User: The target is a YgiT-type zinc finger domain protein from candidate division NC10.

Target sequence: MKCDICGKNSAKVRRLTQPVGRDSSSFLVRNVPVVSCLSCGESYLTAETLKELERMRLHWRELTKQEKVPVATFVGAA

Starting minibinder sequence: MSAMELYREMKKAFKEGKFSSDPEGFSKEIKRLVDENIKDPDSKERILAILYYLALQMGFYDFEFDD

Predicted complex (target, then binder):
Amino acid sequence: MKCDICGKNSAKVRRLTQPVGRDSSSFLVRNVPVVSCLSCGESYLTAETLKELERMRLHWRELTKQEKVPVATFVGAA
Amino acid sequence: MSAMELYREMKKAFKEGKFSSDPEGFSKEIKRLVDENIKDPDSKERILAILYYLALQMGFYDFEFDD
Repeated sequence: MKCDICGKNSAKVRRLTQPVGRDSSSFLVRNVPVVSCLSCGESYLTAETLKELERMRLHWRELTKQEKVPVATFVGAA
Repeated sequence: MSAMELYREMKKAFKEGKFSSDPEGFSKEIKRLVDENIKDPDSKERILAILYYLALQMGFYDFEFDD
């Protein structure tokens, strides 16, 4: 497909897990369609995808289910 | 400036650390710069989505796209 950043016809859709929100209101969205260009190396969302992620952020309590994920904390000085 | 030029300027500002401690300020700056430089509504939506994903990749997860 055409890349919206460089204009070359070398972009493809990848399905990625994307963290959304912040702090205690953050959640994961699986299967997010991310456009990735093989020519310029950039990745981006379509406007439609971003609007859907924003809708999910506003309604996350109704749309998500709780799952266990392993969590690690970085230890060390910056 | 064009949408592509705005994208590249914002990406450069990220790499230089301009917004490293102010994710809410970045979201407001994206909206302001797009409003000042992009008049076509369809182009505006496209570049906003591109710039917000850039912010997500840099760890800024604040989505006020339609505010």

Every structure and outcome here is a computed prediction, with nothing measured in a lab.

In the first round, what does the binder change Asp62→Glu do to affinity?

Expert: It leaves predicted affinity about where it was. Asp62, in a binder loop, has no steady partner, while the longer glutamate forms a salt bridge with target Arg22. That brings no clear benefit, so the starting design remains the parent, the best design so far.

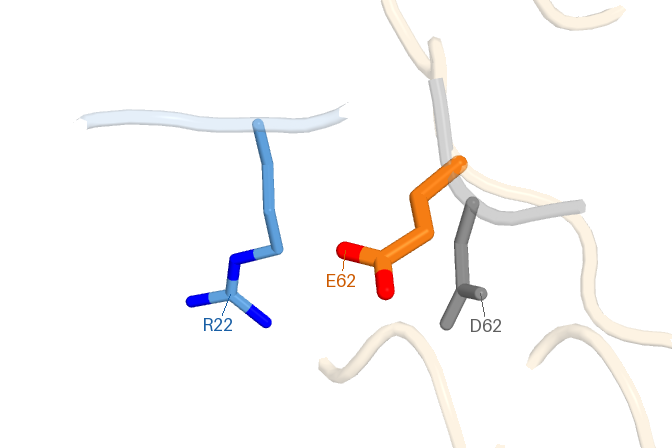
Asp62→Glu beside target Arg22, with the old side chain gray, the new one orange and target residues blue. Each close-up shows one of several predicted models, with close polar atoms joined by dashes; only those that persist from model to model count as bonds in the text.

User: Is Asp62→Ala bad news for binding?

Expert: No, the prediction is neither good nor bad. Neither residue steadily touches the target, so the charge seems dispensable in this parent, which stays.

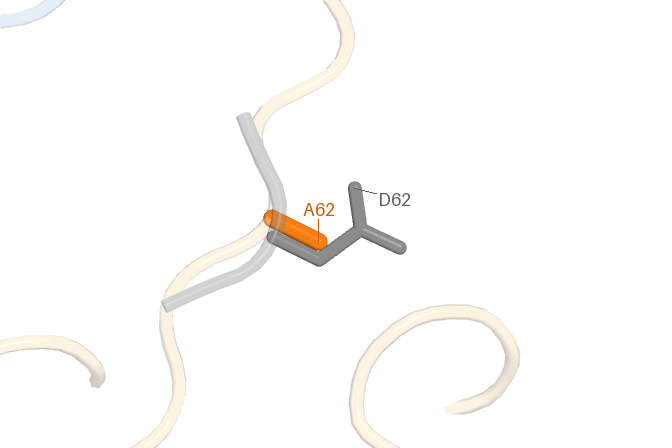
Asp62→Ala, with the old binder laid onto the new pose.

User: True or false: Ile50→Val with Tyr61→Val makes a weaker binder.

Expert: False; predicted binding barely shifts. In helix 3, Val50 rests against target Ile5 and Tyr44 as isoleucine does. In the loop, Val61 gives up tyrosine's contacts with target Pro19 and Gly21, though new hydrogen bonds elsewhere may compensate. Neither change is kept.

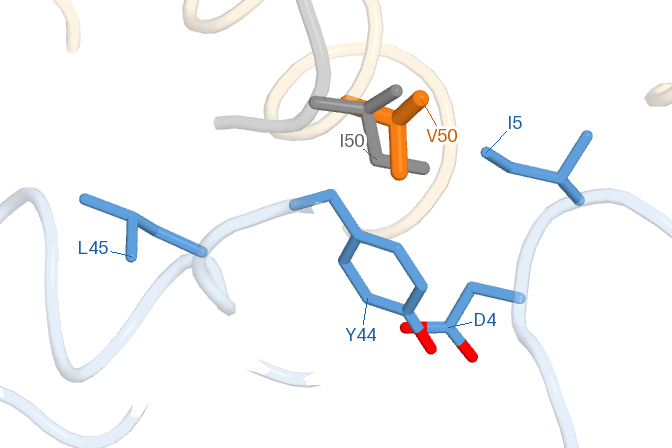
Ile50→Val among target Asp4, Ile5, Tyr44 and Leu45.

User: Should I worry about Ile50→Val alone?

Expert: No, it seems to leave modelled binding alone. Valine is one carbon smaller but still reaches target Ile5 and Tyr44, which may be enough for this hydrophobic patch. The parent keeps Ile50.

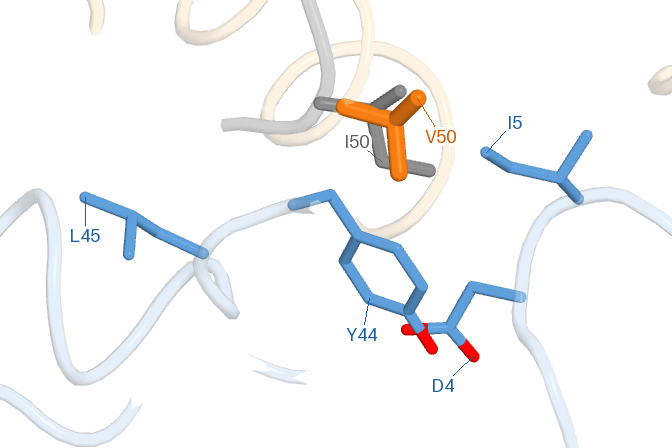
Ile50→Val with target Asp4, Ile5, Tyr44 and Leu45.

User: Is Tyr61→His with Glu64→His likely to hurt the interaction?

Expert: No, it is predicted to help greatly, and this becomes the parent. Where Tyr61 lies against target Pro19 and Gly21, His61 meets Val20, Gly21 and Arg22. It hydrogen-bonds to the backbone of target Gly21, and its own backbone bonds to target Arg57. Loop position 64 only grazes the target either way, but removing a negative charge near target Glu54 may help. The credit cannot be divided between them.

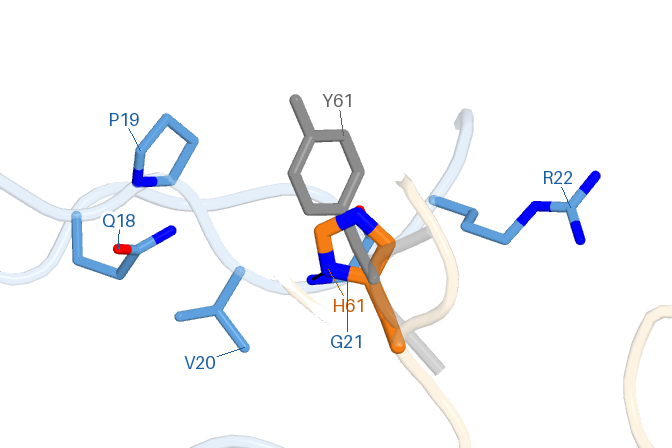
Tyr61→His beside the target stretch from Gln18 to Arg22.

User: What does Ala3→Pro do to affinity?

Expert: Predicted affinity holds steady, and the parent stays. Neither residue engages the target, and proline is often tolerated this near the start of a helix.

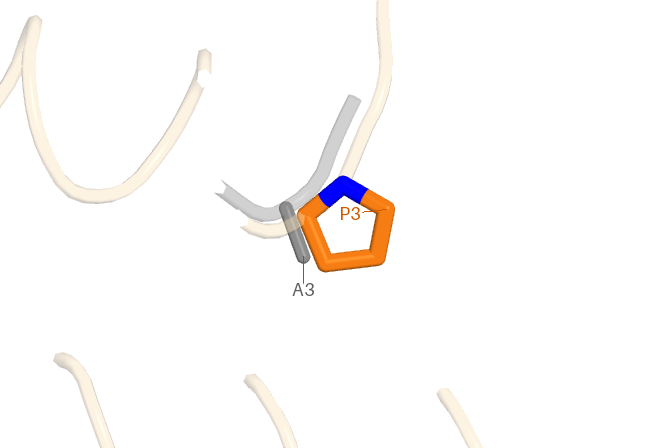
Ala3→Pro, with no target residue close enough to draw.

User: Are Met4→Leu, Arg32→Glu, Ile50→Ala and His61→Pro together bad news?

Expert: Yes, predicted binding falls, so they are dropped. Leu4 in helix 1 keeps methionine's contacts with target Ile5 and Cys6, and position 32 in helix 2 stays off the interface. Ala50 loses target Asp4, while Pro61 loses all of histidine's packing and hydrogen bonds. Proline is a plausible culprit, but it is not isolated.

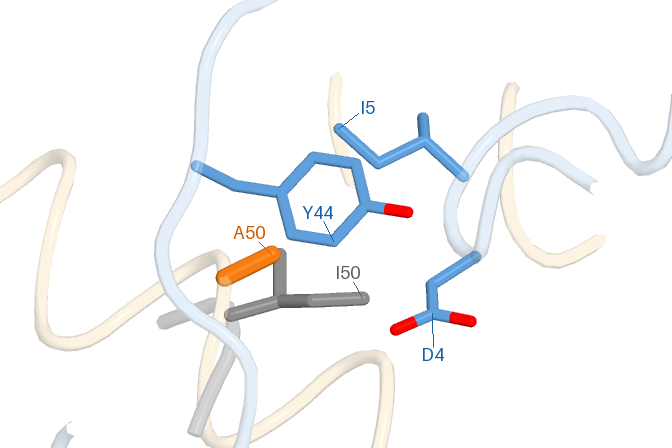
Ile50→Ala with target Asp4, Ile5 and Tyr44.

User: True or false: Ser43→Met weakens the binder.

Expert: False, it is predicted to bind more strongly and becomes the parent. Neither residue at this helix 3 position steadily touches the target, so direct contacts don't explain the gain. The helix may settle differently, since binder Ala49 and Tyr52 now meet target Leu45.

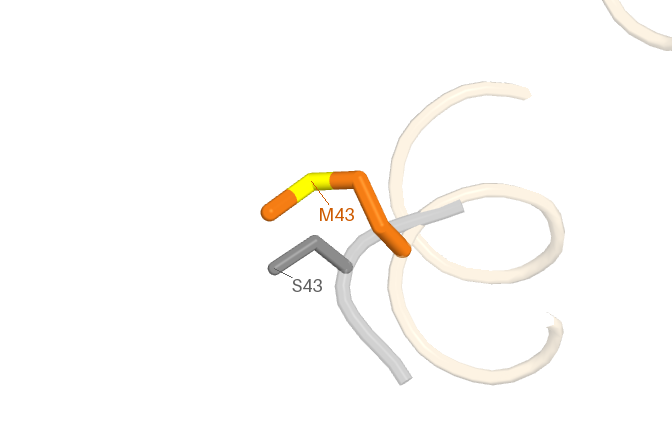
Ser43→Met, with no target residue in drawing range.

User: Should I worry about Tyr53→Leu?

Expert: Yes, binding is predicted to worsen sharply. Tyr53 in helix 3 nestles against target Val34, Ser43, Tyr44 and Leu45, and with leucine the binder cannot be placed reliably. The patch probably needs tyrosine's broad ring, its hydroxyl or both. Tyr53 stays.

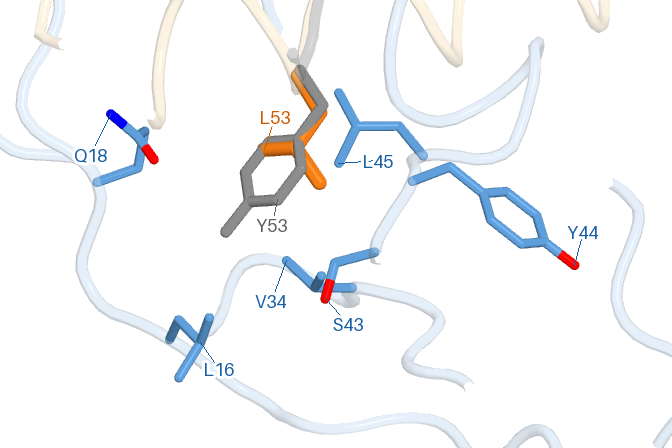
Tyr53→Leu near target Val34, Ser43, Tyr44 and Leu45.

User: Is Arg46→Lys likely to hurt?

Expert: No, it is expected to help, and it joins the parent. Arg46 in helix 3 only brushes target Asp4 and Ala47, whereas lysine lies against Asp4 and forms a salt bridge. Both are positive, so the advantage is probably one of fit.

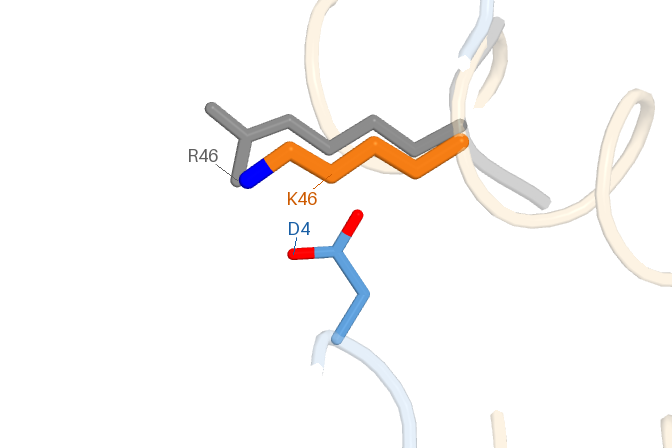
Arg46→Lys beside target Asp4.

User: What does Asp62→Glu do to affinity in this parent?

Expert: It greatly reduces predicted affinity and is dropped. By now Asp62 sits against target Gly21 and Arg22, with a salt bridge to the arginine. Glutamate loses these contacts and only skims target Glu54 and Arg57 as the pose shifts. An extra carbon that is harmless in the first round seems costly once the loop is engaged.

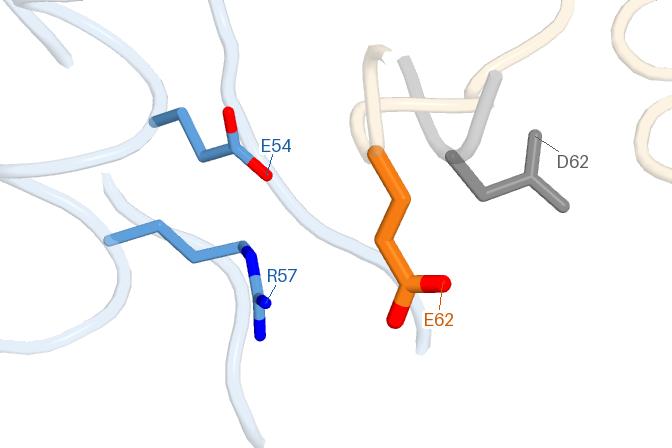
Asp62→Glu near target Glu54 and Arg57, with the old binder laid onto the new pose.

User: Is Ala3→Pro with Phe63→Trp bad news?

Expert: Yes, very bad news for predicted binding, so the parent stays. Neither position has a steady target contact before or after. Near loop position 63, however, binder His61 loses a backbone hydrogen bond with target Gly21, and binder His64 loses its bond to target Arg57.

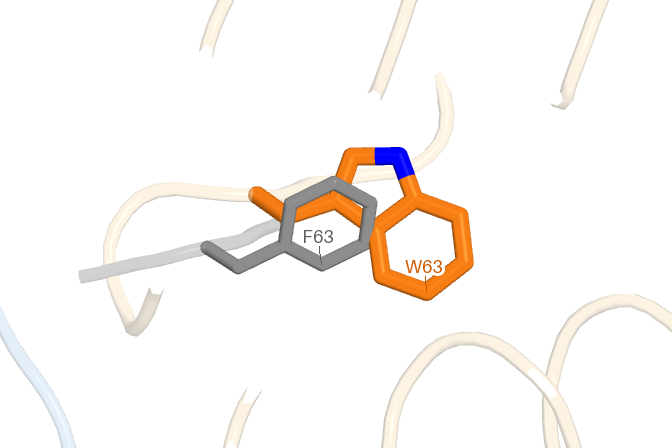
Phe63→Trp, with no target residue near enough to show.

User: True or false: Phe63→Trp alone makes a weaker binder.

Expert: True, it is predicted to be far weaker even without Pro3, and is not kept. Like phenylalanine here, tryptophan finds no steady partner, and the bond from binder His64 to target Arg57 disappears again. The larger ring may disturb this parent's loop.

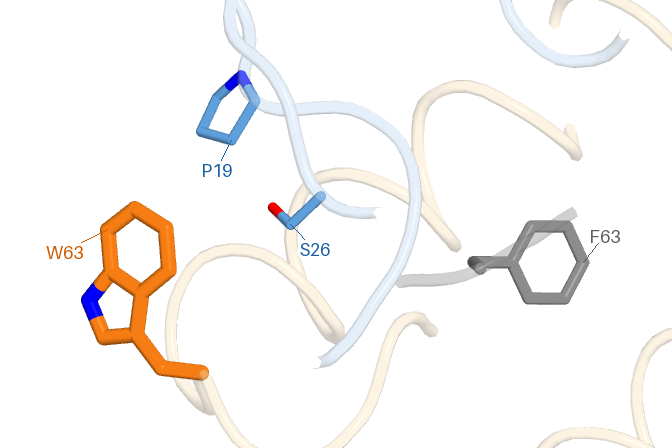
Phe63→Trp near target Pro19 and Ser26, with the old binder laid onto the new pose.

User: Should I worry about Leu56→Met with Asp62→Glu?

Expert: Yes, computed binding drops steeply, and both are discarded. Met56 in helix 3 touches target Gln18 as leucine does. Glu62 keeps the salt bridge to target Arg22 but loses aspartate's close packing there and on Gly21, so charge pairing alone may not suffice.

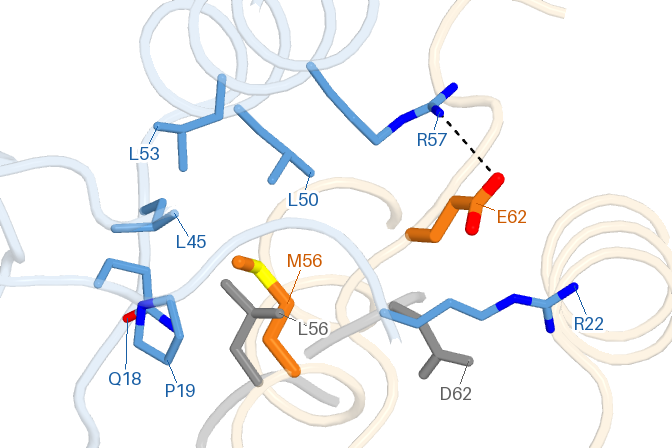
Asp62→Glu and Leu56→Met, with target residues including Gln18, Pro19 and Arg22.

User: Is Leu56→Met by itself likely to hurt?

Expert: Yes, it is predicted to hurt badly, so Leu56 stays. Both residues touch target Gln18, so that contact doesn't explain the loss. Binder Ala49 and Tyr52 come away from target Leu45, suggesting that branched leucine seats the helix better than flexible methionine.

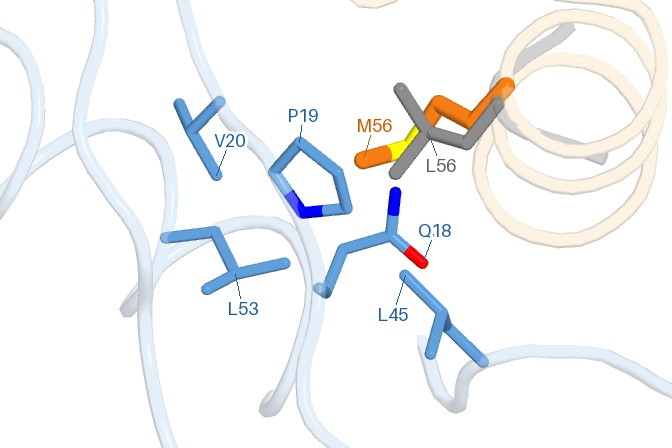
Leu56→Met among target Gln18, Pro19, Val20, Leu45 and Leu53.

User: What do Lys11→Tyr, Glu45→Arg, Leu56→Gln and Gln57→Tyr do to affinity?

Expert: They cut predicted affinity severely and leave no reliable pose, so the parent stands. In it, Lys11 of helix 1 grazes target Glu42. On helix 3, Glu45 pairs with target Lys51, Leu56 meets target Gln18 and Gln57 brushes target Ser43. Reversing the charge opposite Lys51 could cause repulsion, but no single change can be blamed.

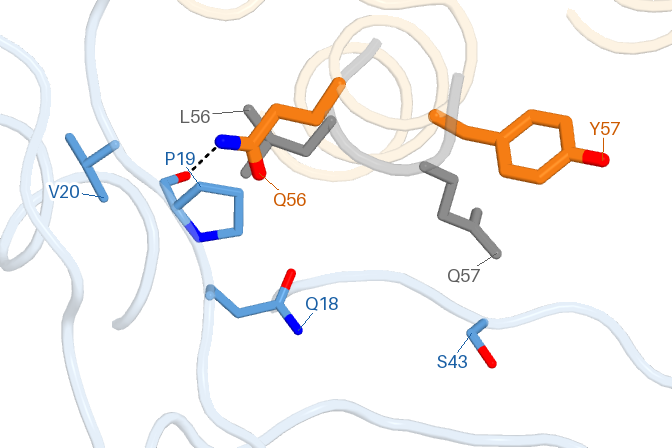
Gln57→Tyr and Leu56→Gln with target Gln18, Pro19, Val20 and Ser43.

User: Are Ile47→Met, Tyr52→Phe, Phe63→Trp and Asp66→Asn bad news?

Expert: No, they are good news for predicted binding, and all four enter the parent. Where Phe63 has no steady partner, Trp63 now lies against target Val20, Leu50, Leu53 and Glu54. It hydrogen-bonds to the backbone of target Leu50, and its own backbone bonds to target Arg57.

In helix 3, position 47 stays off the interface, while Phe52 gives up tyrosine's packing on target Leu45 and only skims Leu50. In the tail, Asn66 loses contact with target Glu54 and Leu58 but removes a like-charge pairing with Glu54. Since tryptophan alone does so poorly, its companions probably help it reach this site, though which ones matter is unknown.

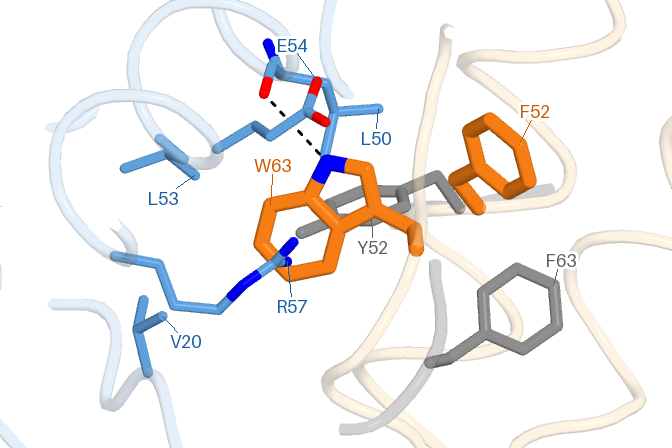
Phe63→Trp and Tyr52→Phe with target Val20, Leu50, Leu53, Glu54 and Arg57, the old binder laid onto the new pose.

User: True or false: Glu45→Leu, Ala49→Asn, Ile50→Ala and Tyr53→Phe weaken the binder.

Expert: True, predicted binding is far weaker, with no dependable pose, and none is kept. All four sit on the contact face of helix 3. In the parent, Glu45 pairs with target Lys51, Ala49 meets target Ala47, and Ile50 and Tyr53 both lean on target Tyr44. The lost charge, added polar bulk, reduced packing or missing hydroxyl could each contribute.

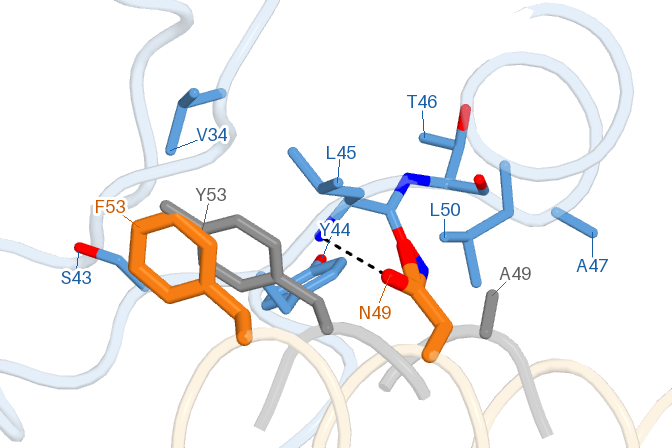
Tyr53→Phe and Ala49→Asn near target Val34, Ser43 through Ala47, and Leu50.

User: Should I worry about Asp42→Glu?

Expert: No, modelled binding is about the same. This helix 3 position keeps its charge and has no steady target contact either way. The parent is unchanged.

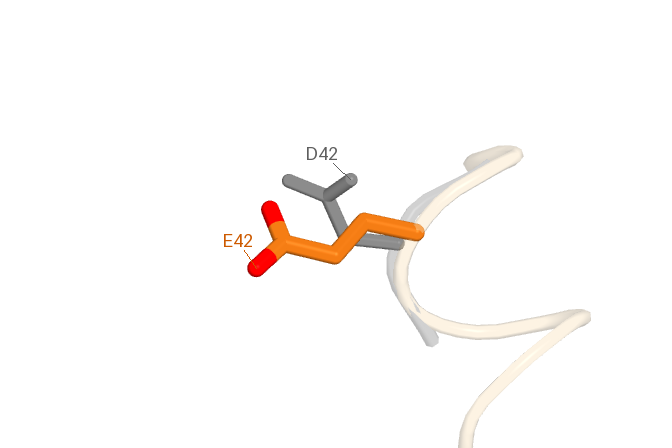
Asp42→Glu, with no target residue close enough to appear.

User: Which design is best overall?

Expert: The parent from round 17, which is predicted to bind far better than the start, with a confidently modelled interface. It carries Ser43→Met, Arg46→Lys, Ile47→Met, Tyr52→Phe, Tyr61→His, Phe63→Trp, Glu64→His and Asp66→Asn.

Final sequence: MSAMELYREMKKAFKEGKFSSDPEGFSKEIKRLVDENIKDPDMKEKMLAILFYLALQMGFHDWHFND

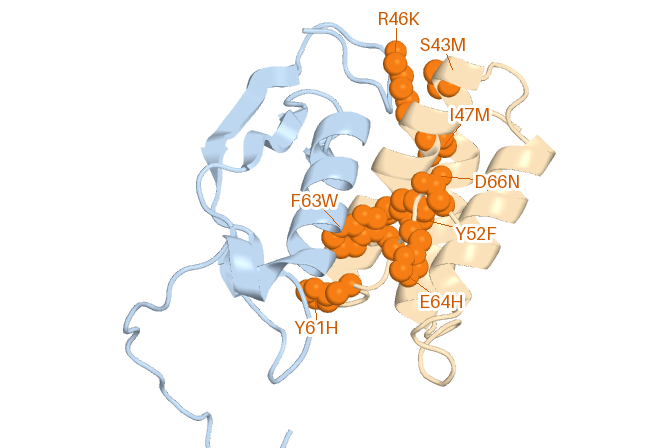
The final complex, with the target pale blue, the binder pale orange and side chains that differ from the start as orange spheres.

User: What does this target want from a binder?

Expert: The predictions favor a largely hydrophobic face on helix 3: tyrosine at 53 against target Ser43, Tyr44 and Leu45, isoleucine or valine at 50 against target Ile5 and Tyr44, and leucine at 56 beside target Gln18. Binder Met4 and Tyr7 also cover target Ile5. Complementary charges surround this patch, with binder Lys11, Glu24, Glu45 and Lys46 pairing with target Glu42, Arg22, Lys51 and Asp4, respectively.

In the C-terminal loop, they favor His61 along target Val20 to Arg22, introduced together with His64, and a short acidic side chain at 62 facing target Arg22. Trp63 suits the hydrophobic site around target Leu50 and Leu53, but is favored only in the design that also gains Met47, Phe52 and Asn66. Met43 helps without a steady contact.

They argue against leucine at 53, methionine at 56, glutamate at 62 once the loop is engaged, and replacing several of helix 3's contact residues at once.